Researcher: The target is a rod shape-determining protein from Bacteroidota, possibly just one domain of it, and the binder is a nanobody, numbered sequentially rather than by an antibody scheme.

Target sequence: MIRLFKKVQIHVKFYRNEIEVTRVDTNRCIKRSTNHLFSTDRLVIADFHNAEYHLTSLIKELMEGKSMVINKLIMIMQQMIEYPDGLSETEKRALRDLAEHAGAVEVYVLDHSKEINNQNLQDLINKN

Starting nanobody: DVQLVESGGGLVQAGGSLRVSCAASGRTSSIDSMGWFRQAPGKEREFVAAINLSGGSTYYADSVKGRFTISRDSAKNTVYLQMNSLKPEDTAVYYCAASTIDSRRPPPSRGFYDYWGQGTQVTVSS

Structure prediction before any mutation:
Amino acid sequence: MIRLFKKVQIHVKFYRNEIEVTRVDTNRCIKRSTNHLFSTDRLVIADFHNAEYHLTSLIKELMEGKSMVINKLIMIMQQMIEYPDGLSETEKRALRDLAEHAGAVEVYVLDHSKEINNQNLQDLINKN
Amino acid sequence: DVQLVESGGGLVQAGGSLRVSCAASGRTSSIDSMGWFRQAPGKEREFVAAINLSGGSTYYADSVKGRFTISRDSAKNTVYLQMNSLKPEDTAVYYCAASTIDSRRPPPSRGFYDYWGQGTQVTVSS
């Protein structure tokens, strides 16, 4: 049986206690703070469970609608807060784990320094 | 910044083997993936192979699967491309590339890679 599925690219930007999710194919964007804090002064993702809850609820809202097609999520996880030394391995792992818990089948992790738009996103993840 | 230097290119007979190396220097702690591309005269630069430096997962273009092997040293600052059963069609300049994007499956797209070497010539004679 051949299954029909659609790859949906979601760009996730992390700020202090705020997440912005953008569905690339529709340009639908939700940017929302939370009172269930997940950040500290040193770590954008300090409380994993609060970050996971907030992200998962935003993804659910972003993907709302009826579909007979199985969506495969490609998540580009970008931390927007600048650190002098970039992201540690622990910080990268936290972002990857968050994406996977939110349903991603492919995950890309970036820091603040790389600008992402529709053109370079296609160059980044599409096969040539 | 990161600098990539390839070495080990040369002339080899068809059916032979050759190993090329890429040494990374500078701010290498930011590199999460490395790979090899090649460009034959008059053709576009094409993907050959890639490796994720953390987990060691590897990916290959269909045209080189089973013949080429990408690997890394334990310090993750050097990657190698072992090329076996070489064909004249493998003749190209081989470029090392590196990415600061963490991905368990480094894609074959050139836009994924942030740093590029100057290239090393591999020539396979009939």

Where is the site?

Modeller: It spans the target's strand from E106 to L110, helical residues K92, R96, D123 and L124, and loop residues D85, K114 and N126 to N128. All structures and outcomes here are computed predictions, with no experimental check.

Researcher: What does D32K do in the nanobody's CDR1?

Modeller: Predicted affinity falls sharply. The aspartate forms a salt bridge with target K92, despite lying near the acidic E89. Lysine would set one positive charge against another, a likely cause, though the candidate has no reliable pose.

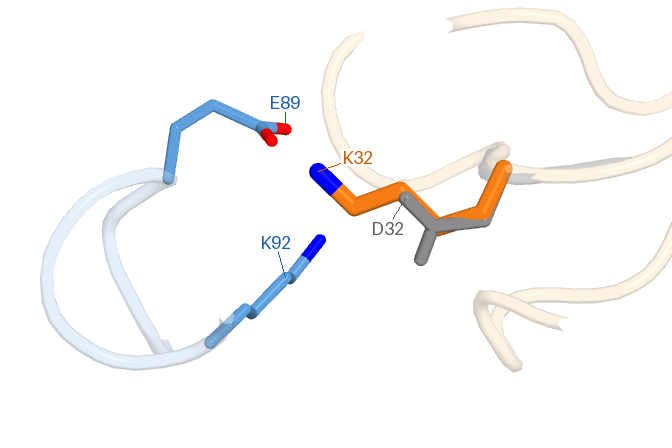
D32K overlaid on the earlier pose near target E89 and K92, with the old side chain gray, the new one orange and target residues blue. Each close-up shows one of several predicted models, with close polar atoms joined by dashes; the text follows the consensus of the predictions, so the two can differ.

Researcher: And R110T+F112V, in CDR3?

Modeller: The pair is predicted to destabilize the complex severely. Binder R110 only grazes target N128, but F112 rests against target Y108 and L124. Valine may be too small to cover that hydrophobic patch, although the placement is uncertain and neither mutation appears alone.

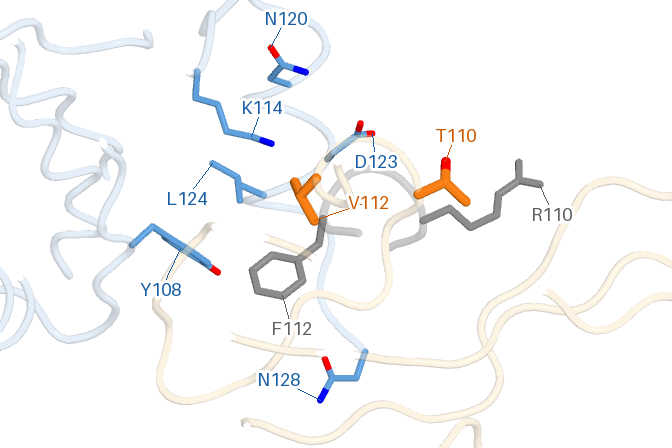
R110T+F112V with target Y108, K114, N120, D123, L124 and N128.

Researcher: How does S103F+R104E fare in CDR3?

Modeller: Predicted affinity drops steeply, and no dependable pose emerges. Binder S103 touches target Y108, while R104 lies against target R96 and pairs with E100. Phenylalanine might crowd Y108, or glutamate might repel E100. The starting design remains the current lead.

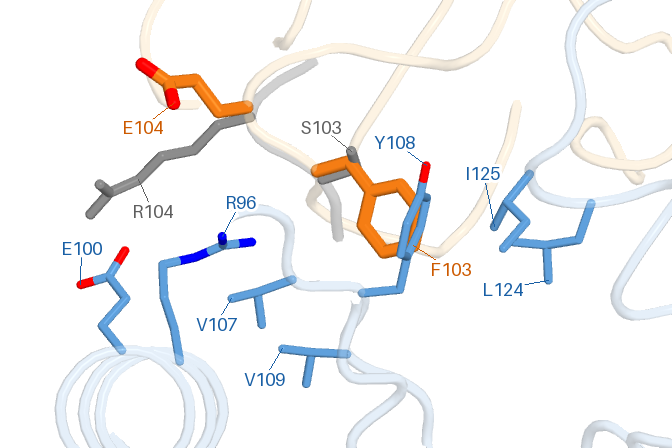
S103F+R104E overlaid on the earlier pose, with target R96, E100, Y108 and neighbours.

Researcher: What about D102Y, also in CDR3?

Modeller: It is predicted to stabilize the complex and becomes the current lead. The aspartate has a salt bridge to target R96 and a backbone-to-backbone hydrogen bond with V109. Tyrosine keeps that backbone bond, hydrogen-bonds to R96 and lies against both residues. The ring's added surface probably outweighs the lost charge pair.

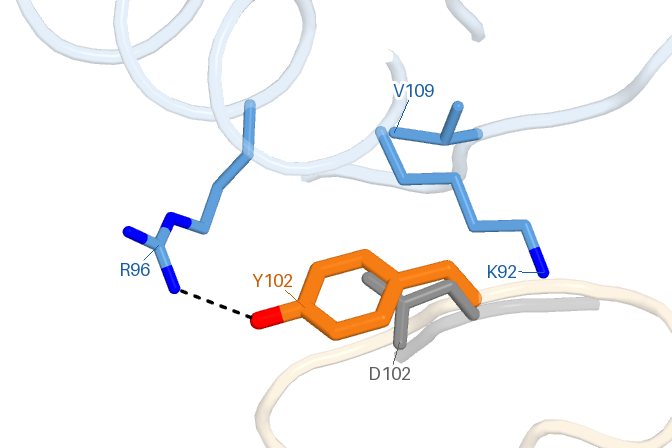
D102Y with target K92, R96 and V109.

Researcher: What happens with S109I+G111D, further along CDR3?

Modeller: Predicted affinity falls, so neither is kept. Isoleucine trades the serine's hydrogen bond to the target L124 backbone for contact with L124 and K127. Glycine skims target D123, L124 and N128, whereas aspartate just brushes N120. Binder R27 gains a salt bridge to target D85, but I101 leaves L124 and Y102 loses its hydrogen bond to R96, suggesting that CDR3 sits less well.

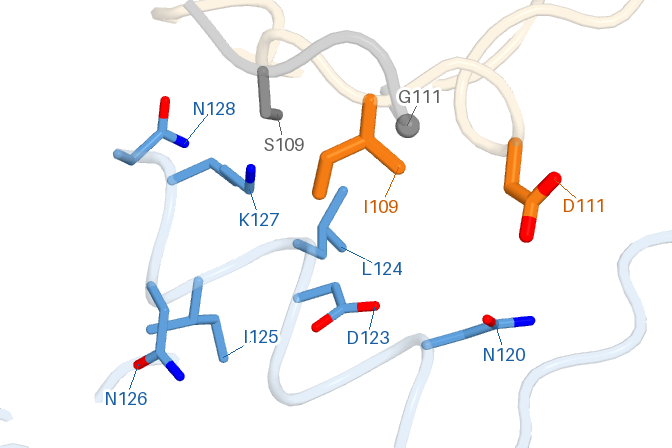
S109I+G111D with target N120 and D123 through N128.

Researcher: And S103A+G111N?

Modeller: Predicted affinity rises, making this the current lead. Alanine keeps the serine's contact with target Y108, and asparagine settles against D123, which glycine hardly reaches. Binder S30 and T100 gain hydrogen bonds from their backbones to target K92, P107 moves from target Y108 to I125, and S109 now bonds to the D123 backbone instead of L124. The gain may reflect this wider adjustment, and neither mutation can take sole credit.

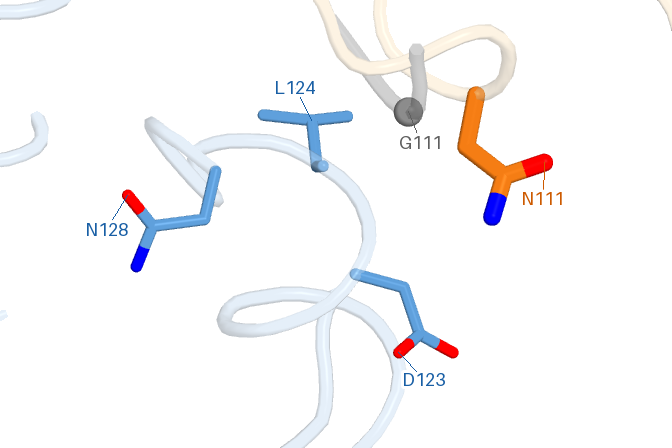
G111N with target D123, L124 and N128.

Researcher: What does R104P do?

Modeller: It is predicted to destabilize the complex and is set aside. In the current lead, the arginine has no consistent target contact, while proline meets target E106 and Y108. However, binder P107 loses target I125, and both S109 and N111 lose their hold on D123. Proline restricts the backbone, so it may pull the later part of CDR3 out of position.

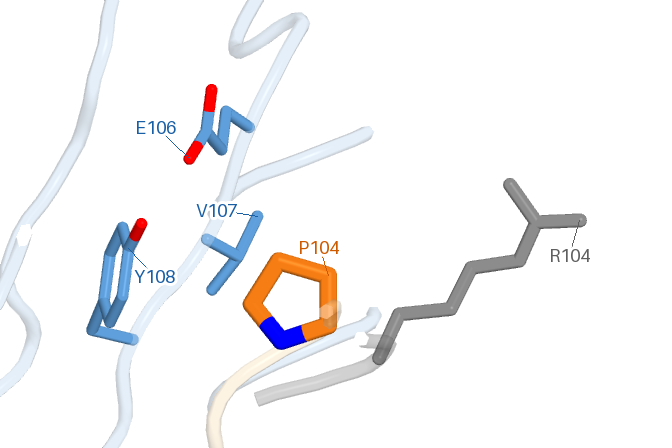
R104P with target E106, V107 and Y108.

Researcher: Back in CDR1, how about D32R?

Modeller: Predicted affinity falls a long way. The aspartate's close contact and salt bridge with target K92 give way to a candidate with no trustworthy pose. Lysine behaves similarly here, which suggests that positive charge is poorly tolerated opposite K92.

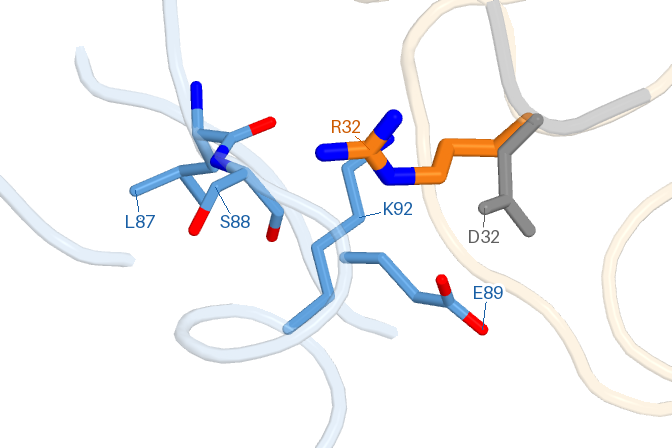
D32R overlaid on the earlier pose, with target L87, S88, E89 and K92.

Researcher: And the nanobody's N111D?

Modeller: Predicted affinity is essentially unchanged, and the asparagine stays. It rests against target D123, so aspartate brings negative charges close together. Repulsion would be expected, and the contacts don't explain why it costs so little.

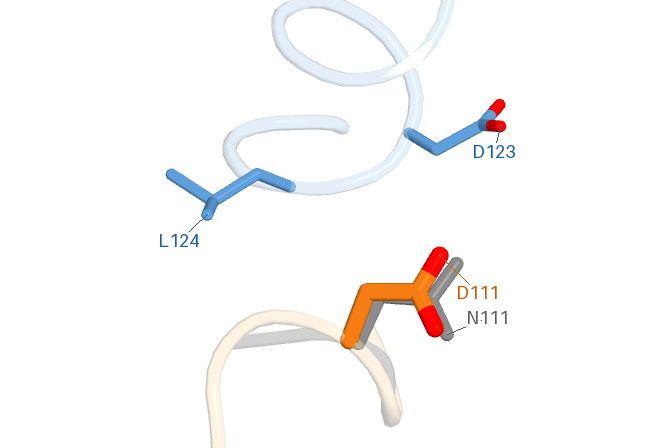
Binder N111D with target D123 and L124.

Researcher: What comes of T100H+S109T in CDR3?

Modeller: This candidate is predicted to destabilize the complex greatly. The backbone of binder T100 hydrogen-bonds to target K92, but histidine makes only glancing contact with target K92, V109, D111 and S113. At binder 109, the hydrogen bond shifts from the target D123 backbone to that of L124, and P107 swaps target I125 for Y108. Losing the K92 bond is a plausible cause, though the two effects can't be separated.

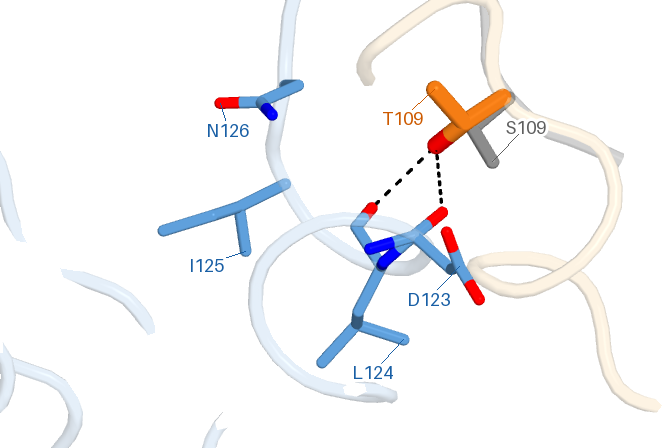
S109T with target D123 through N126.

Researcher: What about S109R?

Modeller: It leaves predicted affinity about level, so the current lead stands. Arginine retains the serine's hydrogen bond to the target D123 backbone, adds a salt bridge to D123, and lies along D123, L124 and N126. The cost of desolvating and ordering a long, flexible side chain may cancel those gains.

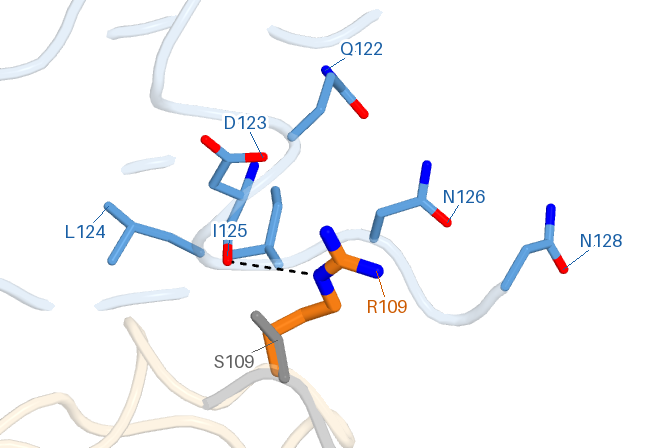
S109R with target Q122 through N126, and N128.

Researcher: How does S30Y+P107L do, spanning CDR1 and CDR3?

Modeller: Predicted affinity hardly moves, and neither is carried forward. Tyrosine keeps the backbone's bond to target K92 and spreads over D85 to S88. Leucine keeps the proline's contact with target I125 and adds Y108. Meanwhile, binder F112 loses Y108 and N111 shifts from D123 to L124, so gains and losses may balance.

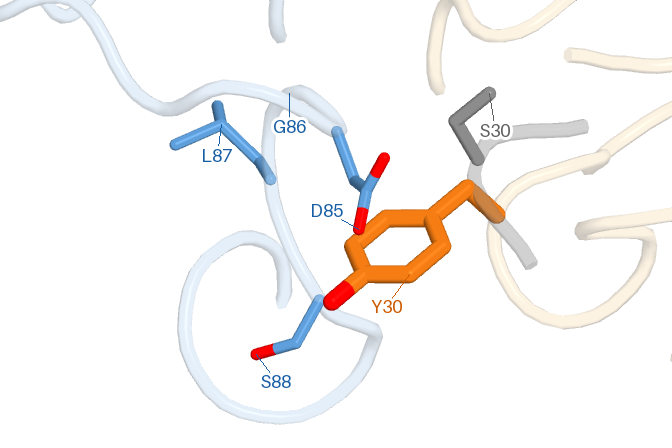
S30Y with target D85, G86, L87 and S88.

Researcher: And R104P+P107S?

Modeller: Together they are predicted to stabilize the complex, giving a new current lead. P104 again meets target E106 and Y108, where arginine has no lasting contact. Serine replaces the I125 contact of P107 with a hydrogen bond to the target D123 backbone and contact with L124. Binder Y59, in CDR2, also reaches target N126 and N128. Since R104P alone lowers predicted affinity, P107S makes the difference in this pairing, perhaps by freeing the loop to accommodate the new proline. Its effect alone is unknown.

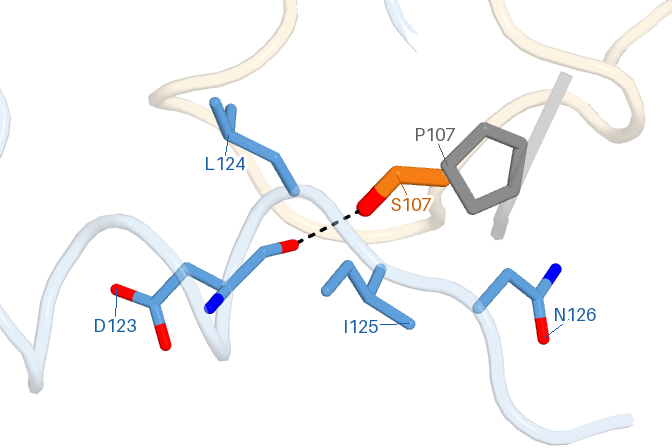
P107S with target D123 through N126.

Researcher: What does R27I do in CDR1?

Modeller: Predicted affinity falls, so the arginine stays. Both side chains touch target D85, but only arginine forms a salt bridge, which probably suits this acidic spot better. Binder Y59 also loses contact with target N126 and N128, and R105 its hydrogen bond to the N126 backbone.

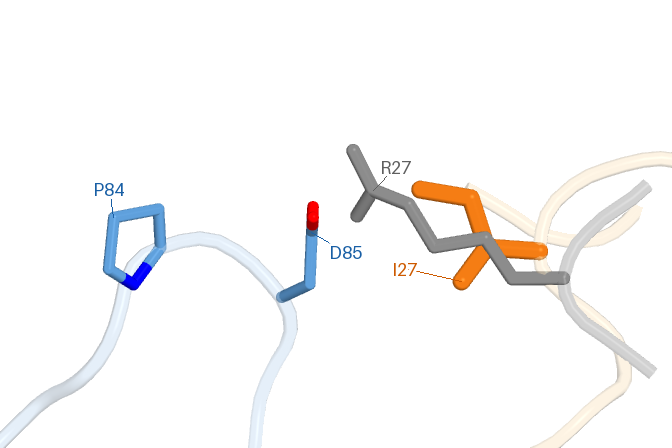
R27I with target P84 and D85.

Researcher: And Y102L+D114W in CDR3?

Modeller: They are predicted to destabilize the complex. Leucine keeps the backbone bond with target V109 and touches K92, R96 and V109, but lacks tyrosine's hydrogen bond to R96 and contact with V107. Tryptophan lies against target K114 without the aspartate's salt bridge. Either lost polar interaction could be responsible.

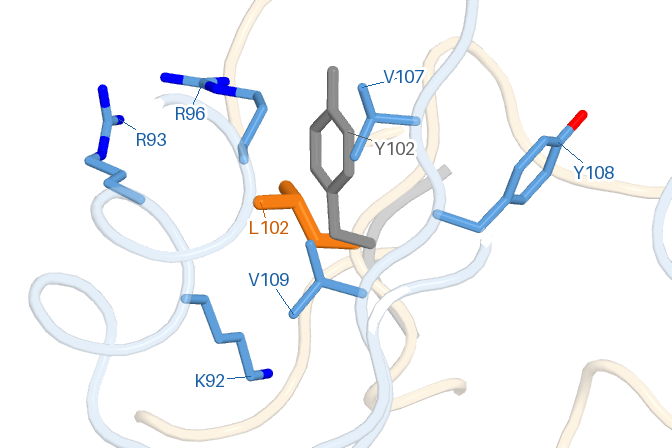
Y102L with target K92, R93, R96, V107, Y108 and V109.

Researcher: Which design is best overall?

Modeller: The one carrying D102Y+S103A+R104P+P107S+G111N. Its predicted affinity is far above that of the start, and its interface is modelled with confidence.

Final nanobody: DVQLVESGGGLVQAGGSLRVSCAASGRTSSIDSMGWFRQAPGKEREFVAAINLSGGSTYYADSVKGRFTISRDSAKNTVYLQMNSLKPEDTAVYYCAASTIYAPRPSPSRNFYDYWGQGTQVTVSS

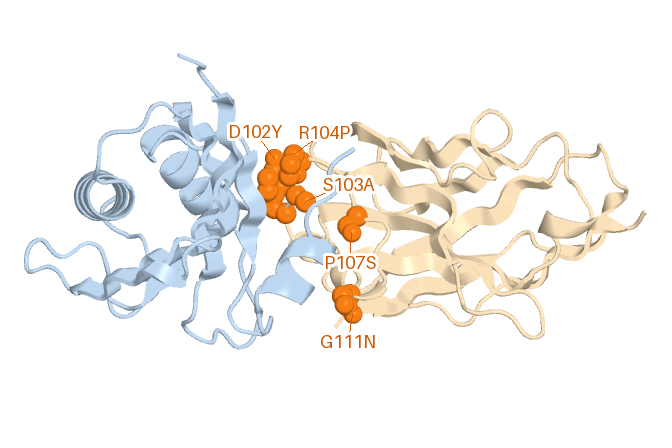
The whole final complex, with the target pale blue, the binder pale orange and side chains that differ from the start as orange spheres.

Researcher: So what does this target want from a binder?

Modeller: The predictions favor a CDR3 that follows the target's strand, with backbone pairing to V109 and a tyrosine at binder 102 that both covers and hydrogen-bonds to R96. Hydrophobic I101 and F112 cover target L124, and compact A103 and P104 sit against Y108, with that proline favored only alongside S107. Polar S107 and N111 hydrogen-bond to target D123, while Y59 and R105 engage N126 and N128.

They also favor complementary charges: binder R27 opposite target D85, D32 opposite K92, and probably D114 opposite K114. The backbones of binder S30 and T100 hold K92 as well.

The clearest things to avoid are a positive charge at binder 32 and, less severely, isoleucine in place of R27. Bulk at binder 100 or 103 and a smaller residue at 112 are suspect, though seen only in paired mutations. Extra contacts, such as those of arginine at binder 109, do not by themselves raise predicted affinity.